Student: The target is the bacterial transcriptional activator RfaH: MKHWYVVYTQANGENLAALHLRRQGYEVYLPRYSKVVSHARYLKKVLRPLFQRYLFVSLDIETELWRSINNTLGVTHLVSGGDKPVPVPDSIVEQLQSREDDYGLIPLAEPRFTPGQQLEVVDGPLALSNVLFKKLTDNERVVVLIELLGREVQATIPIKSVAAA

The starting nanobody, numbered sequentially along its chain, is: EVQLVESGGGLVQAGGSLRLFCAASGFTFSESPMAWLRQAPGKRREWVALISSTGFTVYADSVKDRFTISRDNAKNTVSLQMNSLKPEDTAIYFCARFDPSGRLLWGQGTQVTVSS

Tutor: Every structure and binding outcome here is a computed prediction, not a measurement.

Student: The binder's Glu31 in CDR1 grazes target Gln52, and its Leu50 in CDR2 rests on target Phe51. Would Glu31Lys with Leu50Gln be a step backward?

Tutor: Yes, predicted binding worsens, and no reliable pose emerges. Polar glutamine may suit the aromatic ring poorly, though the charge reversal could also matter. The starting design stays.

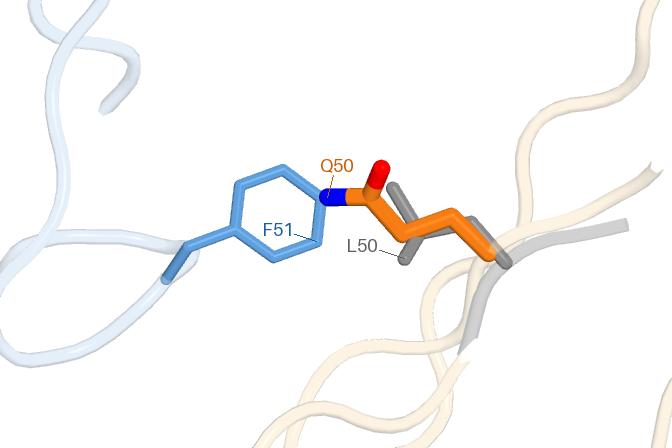
Leu50Gln beside target Phe51, with the old side chain gray, the new one orange and target residues blue. Dashes in these pictures mark polar contacts in a single prediction; a bond that most other predictions lack is treated as absent in the text.

Student: Binder Phe56 in CDR2 contacts target Leu50, Leu96, Arg99, Ile106 and Leu108, while Arg103 in CDR3 skims target Val79, Ser80 and Gly82. What would you anticipate from Phe56Val with Arg103Glu?

Tutor: A predicted improvement, so both carry forward. Val56 keeps only target Leu50 and Ile106, and Glu103 grazes target Ser80. Binder Ser52 and Thr54 now reach target Leu50 and Leu108, respectively, so a smaller side chain may let CDR2 settle closer.

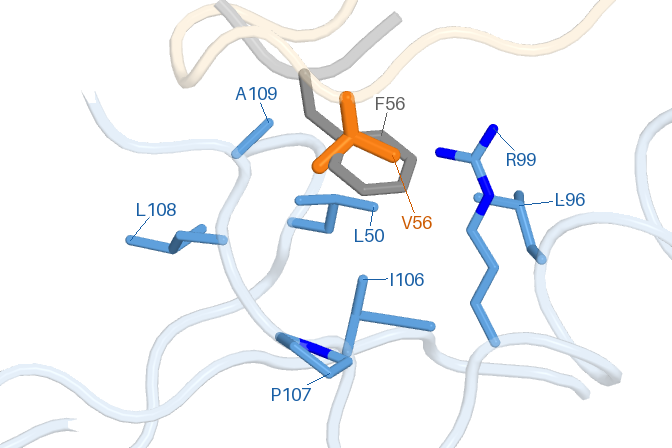
Phe56Val among target Leu50, Leu96, Arg99, Ile106 and Leu108.

Student: Binder Leu50 touches target Phe51, and Val58 in CDR2 lies against the target helix at Ile92, Gln95 and Leu96. Does Leu50Phe with Val58Ser improve on the best design so far?

Tutor: No, it is a predicted step backward. Phe50 adds target Phe56 and Ile92, and Ser58 hydrogen-bonds to target Gln95 and the Ile92 backbone. Those bonds may not repay putting a hydroxyl against a largely greasy patch.

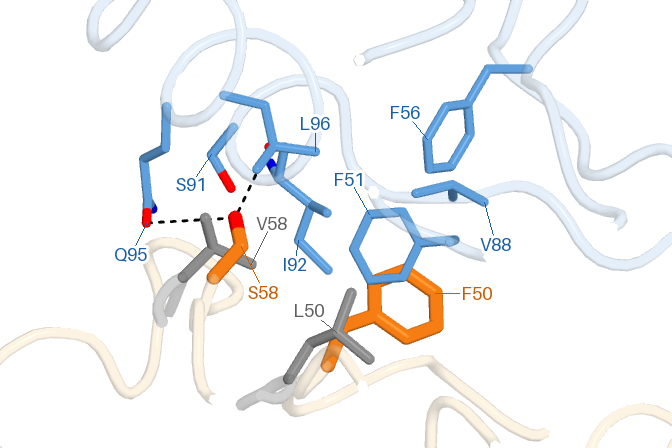
Val58Ser and Leu50Phe near target Phe51, Phe56, Ile92, Gln95 and Leu96.

Student: Binder Val56 touches target Leu50 and Ile106, and Phe98 in CDR3 covers target Val6, Tyr54 and Val79. Thr57 and Ser101 make backbone hydrogen bonds to target Arg99 and His77, respectively. Would Val56Phe, Thr57Ser, Phe98Trp and Ser101Asp set us back?

Tutor: Yes, modelled binding declines. Phe56 regains target Leu96 and Arg99, and Trp98 keeps the same partners, but Ser57 and Asp101 lose steady contact. Binder Thr54 also leaves the target, perhaps displaced by the added bulk.

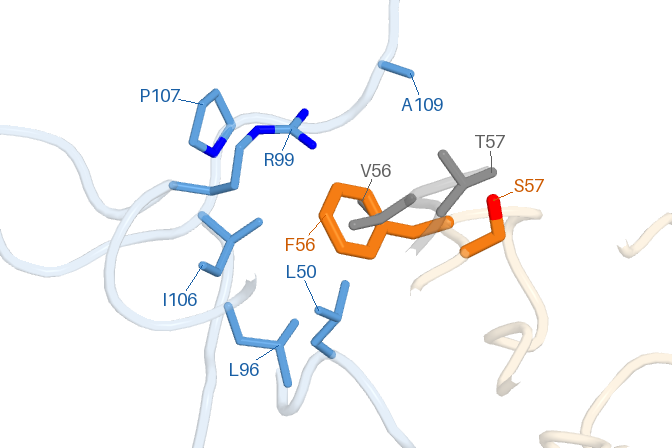
Val56Phe and Thr57Ser near target Leu50, Leu96, Arg99 and Ile106.

Student: Binder Ser52 nestles against target Leu50 and Phe51, while Gly102 brushes target Tyr8, Tyr54, His77 and Val79. What should I expect from Ser52Asp with Gly102Ser?

Tutor: A steep predicted decline, with no trustworthy pose. Burying a carboxylate against two hydrophobic residues is probably costly, and CDR3 may miss glycine's flexibility.

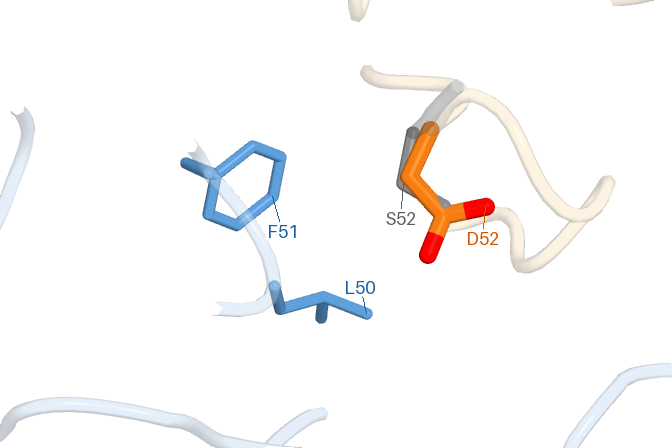
Ser52Asp beside target Leu50 and Phe51.

Student: Binder Pro33 in CDR1 meets target Phe51, and Phe98 still covers target Val6, Tyr54 and Val79. Is Pro33Asn with Phe98Leu an improvement?

Tutor: Yes, a large predicted one, and both are kept. Asn33 stays on target Phe51, while Leu98 retains only target Tyr54. The binder's framework Trp47 moves from target Pro89 to Val6 and forms a backbone-to-backbone hydrogen bond with target Pro87. Leucine may make room for it, though Asn33 could share the credit.

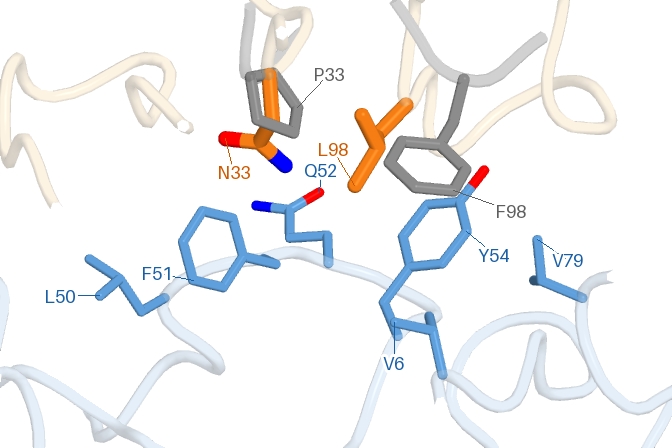
Phe98Leu and Pro33Asn near target Val6, Phe51, Tyr54 and Val79.

Student: Binder Tyr59 in CDR2 makes backbone hydrogen bonds with target Ser91 and Gln95, and Leu104 in CDR3 lightly touches target Tyr54 and Val79. Would Tyr59Arg with Leu104Ile be a step backward?

Tutor: Yes, predicted binding worsens sharply. Ile104 presses more firmly on both partners, but Arg59 keeps only the Gln95 bond. Binder Trp47 loses its bond to target Pro87 and binder Lys64 leaves target Gln95, suggesting a less well-seated framework.

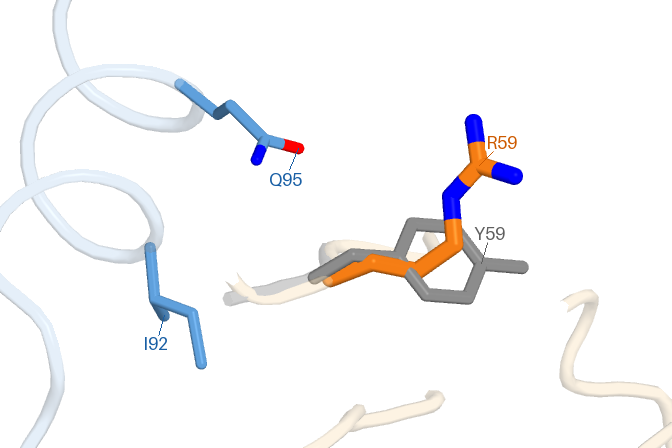
Tyr59Arg near target Ile92 and Gln95.

Student: Binder Asn33 and Leu50 both touch target Phe51, and Leu50 now reaches target Ile92. What would Asn33Tyr with Leu50Ile do?

Tutor: Predicted binding falls a long way, and the pose is uncertain. A large ring and a beta-branched side chain may fit badly around target Phe51.

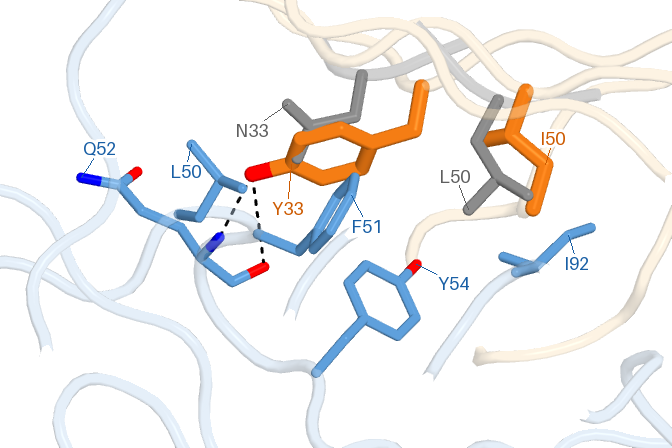
Asn33Tyr and Leu50Ile around target Phe51 and Ile92.

Student: In the binder's CDR3, Asp99 skims target Tyr8 and Tyr54, and Ser101 skims target Tyr8 and Arg53. Does Asp99Tyr with Ser101Asn beat the best design so far?

Tutor: No, this candidate is predicted to be much worse and has no dependable pose. Such faint contacts explain little, but these residues may shape the loop.

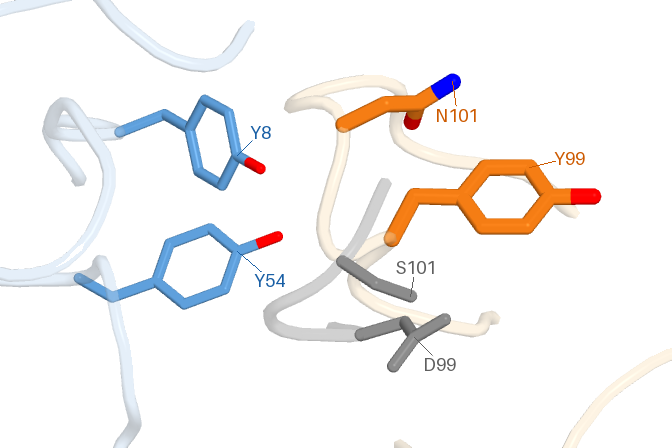
Asp99Tyr and Ser101Asn near target Tyr8 and Tyr54.

Student: Binder Tyr59 bonds to target Ser91 and Gln95, and Gly102 now has a backbone hydrogen bond to target Tyr8. Would Tyr59His with Gly102Tyr lose ground?

Tutor: Yes, computed binding worsens. His59 keeps only the Gln95 bond, and Tyr102 keeps the Tyr8 bond. New hydrogen bonds appear elsewhere, so the contacts leave the decline largely unexplained.

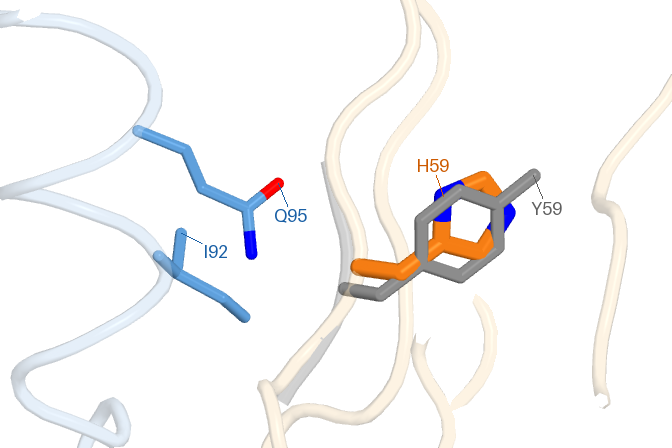
Tyr59His near target Ile92 and Gln95.

Student: Binder Thr54 in CDR2 rests on target Tyr33 and Leu108, and Thr57 has its backbone bond to target Arg99. What do you anticipate from Thr54Tyr with Thr57Asp?

Tutor: A predicted decline, although Tyr54 adds a hydrogen bond to target Tyr33 and Asp57 a salt bridge to target Arg99. Binder Trp47 and Pro100 lose backbone bonds to target Pro87 and Arg53, respectively, so local gains may cost fit elsewhere.

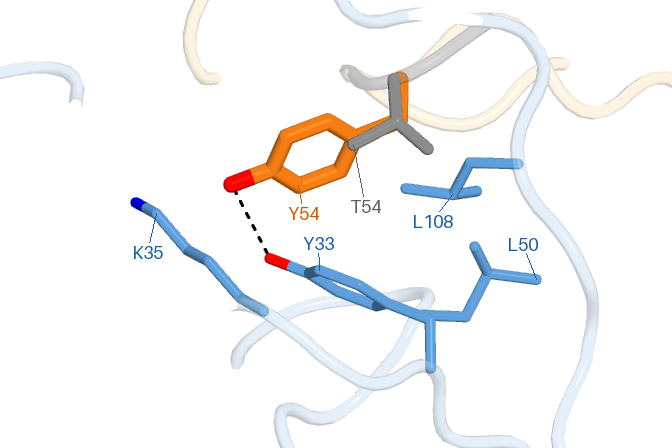
Thr54Tyr among target Tyr33, Lys35, Leu50 and Leu108.

Student: Binder Thr57 and Val58 hold the target helix, while Asp99 and Leu104 both graze target Tyr54. Do Thr57Asn, Val58Asn, Asp99Gly and Leu104Gly improve matters?

Tutor: No, they bring a large predicted setback, with no convincing pose. Asparagine at 58 gives up hydrophobic packing, and two more glycines may leave CDR3 too floppy.

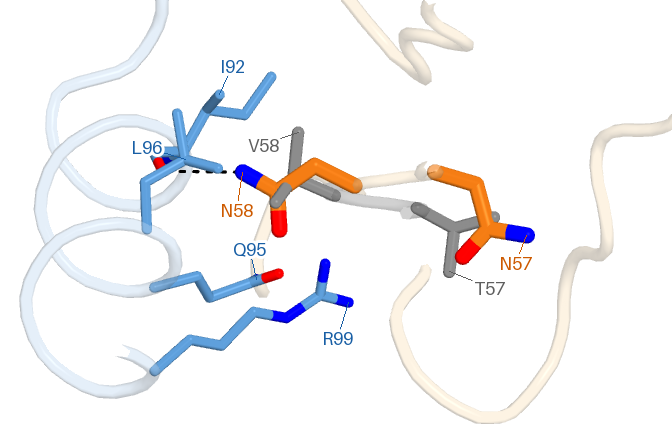
Val58Asn and Thr57Asn beside target Ile92, Gln95, Leu96 and Arg99.

Student: Binder Pro100 lies against target Gln52 and Arg53, with a backbone bond to the latter. Ser101, Glu103 and Leu104 make only glancing contacts. Would Pro100Thr, Ser101Leu, Glu103Asp and Leu104Phe be a step backward?

Tutor: Yes, a big one in predicted binding, and the pose cannot be trusted. Losing proline's rigidity may unsettle the loop, but four substitutions obscure the cause.

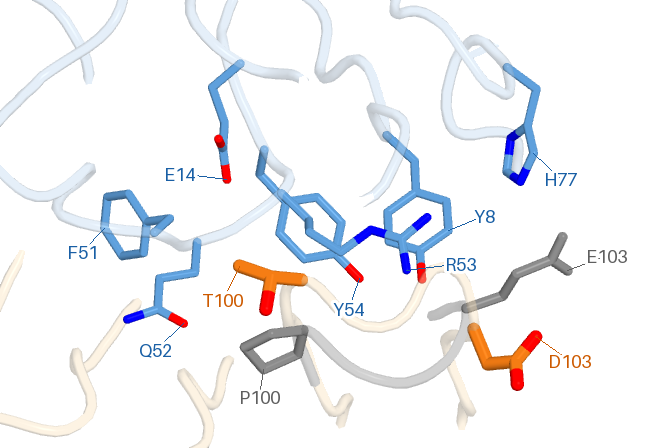
Pro100Thr and Glu103Asp laid onto the earlier design's pose, near target Tyr8, Gln52, Arg53 and Tyr54.

Student: Binder Met34 in CDR1 and Ser53 in CDR2 have no steady target contact. Tyr59 bonds to target Ser91 and Gln95, and Leu104 brushes target Tyr54 and Val79. What about Met34Phe, Ser53Asp, Tyr59Glu and Leu104Phe?

Tutor: A predicted improvement, and all four carry forward. Phe34 stays off the target, Asp53 grazes target Leu50, Glu59 keeps only the Gln95 bond, and Phe104 settles on target Val79. Binder Ala60, Asp61 and Trp106 gain target Ile92, Gln95 and Gly81, respectively. Broader framework contact may be what helps. Glu59 loses the Ser91 bond just as arginine and histidine did, so that bond looks dispensable.

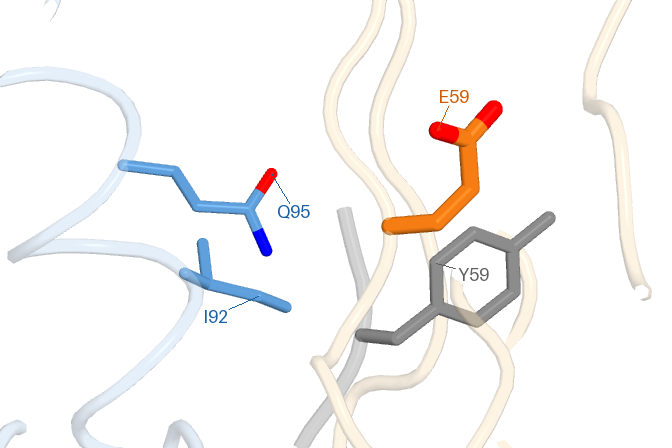
Tyr59Glu near target Ile92 and Gln95.

Student: Binder Pro100 still holds target Gln52 and Arg53, and Glu103 skims target Tyr8 and Tyr54. Is Pro100Asp with Glu103Arg better than the best design so far?

Tutor: No, it is predicted to be far worse. Asp100 trades those contacts for a backbone bond to target Tyr8, and Arg103 has no steady partner. Binder Trp47 loses its Pro87 bond and Trp106 leaves target Gly81, so a reshaped CDR3 may disturb the framework.

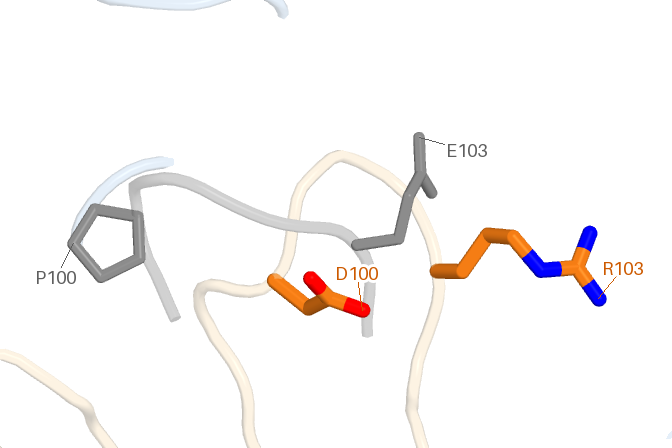
Pro100Asp and Glu103Arg, with the old binder laid onto the new pose and no target residue close enough to draw.

Student: Binder Ile51 in CDR2 just reaches target Phe51, and Gly102 bonds to target Tyr8. Would Ile51Arg with Gly102Val hurt?

Tutor: Yes, modelled binding worsens. Both contacts persist, so they offer no explanation. Arginine may disrupt the nanobody's own packing, or valine may strain the loop.

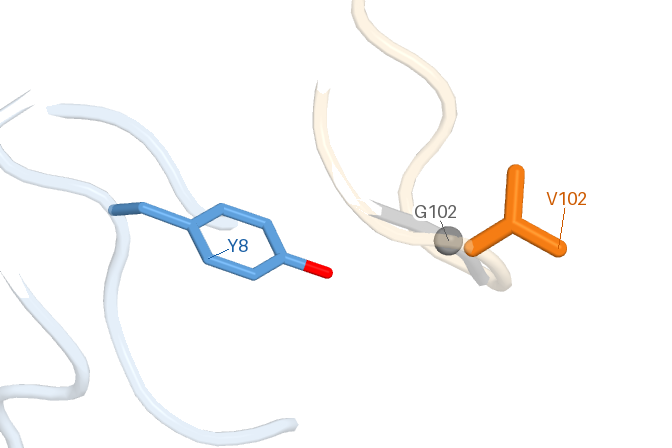
Gly102Val beside target Tyr8.

Student: Binder Ser52 touches target Leu50 and Phe51, Val58 sits on the helix, Pro100 holds target Gln52 and Arg53, and Glu103 skims target Tyr8 and Tyr54. What would follow from Ser52Phe, Val58Trp, Pro100Gly and Glu103Tyr?

Tutor: A predicted decline, with a shifted pose. Phe52 keeps its partners, Gly100 bonds to target Tyr8 instead, and Tyr103 grazes target Tyr54. Trp58 gains target Pro89 and Ser91 but loses Leu96, and binder Trp47 leaves target Val6 and Val86. The bulk may lever the binder out of position.

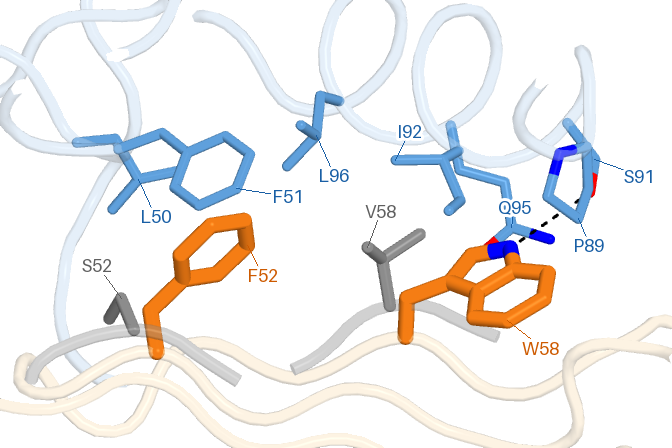
Val58Trp and Ser52Phe near target Leu50, Phe51, Pro89, Ser91, Ile92 and Gln95.

Student: Binder Thr57 bonds to target Arg99, and Val58 contacts target Ile92, Gln95 and Leu96. Is Thr57Asp with Val58Tyr an improvement?

Tutor: No, it is a large predicted step backward, without a credible pose. Asp57 appeared earlier in a candidate that still docked, so suspicion falls on tyrosine crowding the helix.

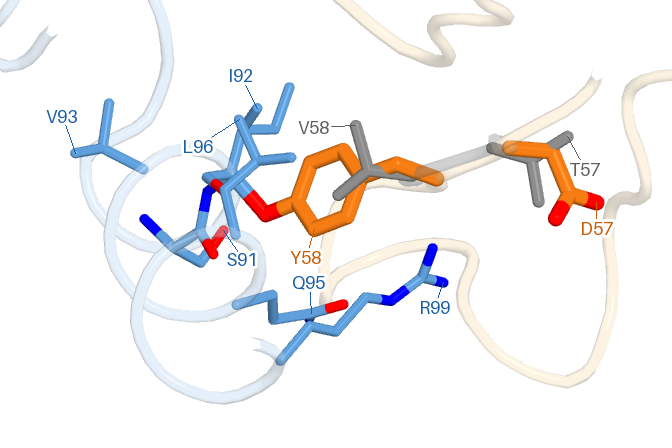
Val58Tyr and Thr57Asp beside target Ile92, Gln95, Leu96 and Arg99.

Student: Which design comes out on top?

Tutor: The one carrying Pro33Asn, Met34Phe, Ser53Asp, Phe56Val, Tyr59Glu, Phe98Leu, Arg103Glu and Leu104Phe. It has a confidently modelled interface and is predicted to bind far better than the start: EVQLVESGGGLVQAGGSLRLFCAASGFTFSESNFAWLRQAPGKRREWVALISDTGVTVEADSVKDRFTISRDNAKNTVSLQMNSLKPEDTAIYFCARLDPSGEFLWGQGTQVTVSS

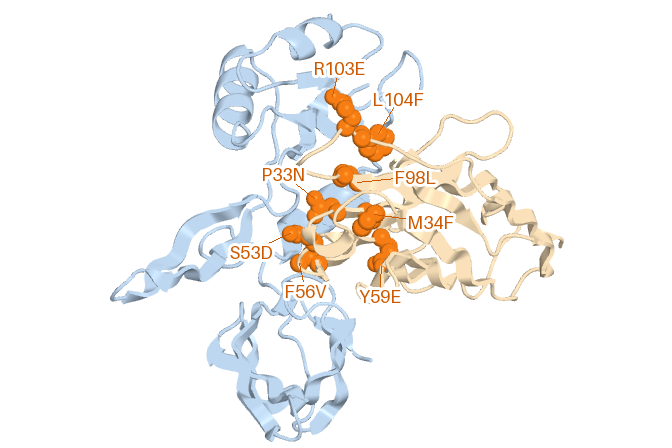
The final complex, with the target pale blue, the binder pale orange and side chains that differ from the start as orange spheres.

Student: So what does this target want from a binder?

Tutor: The predictions favor compact side chains against its hydrophobic patches, though substitutions always came in groups, so individual preferences are inferences. In the binder, they favor Asn33, Leu50 and a small, uncharged Ser52 around target Phe51, Val56 against target Leu50 and Ile106, and Val58 on target Ile92 and Leu96. Thr57 and Glu59 add backbone bonds to the same helix.

They also favor close framework contact, especially binder Trp47 on target Val6, Val79, Val86 and Val88, bonded to the Pro87 backbone. In CDR3, they favor leucine over an aromatic at 98, Pro100 against target Gln52 and Arg53, Gly102 beside target Tyr8, and Phe104 on target Val79.

They disfavor polar or bulky residues at binder position 58, charge or bulk at 52, and replacing Leu50, Pro100 or Gly102. An extra hydrogen bond or salt bridge is not expected to help if it costs the overall fit.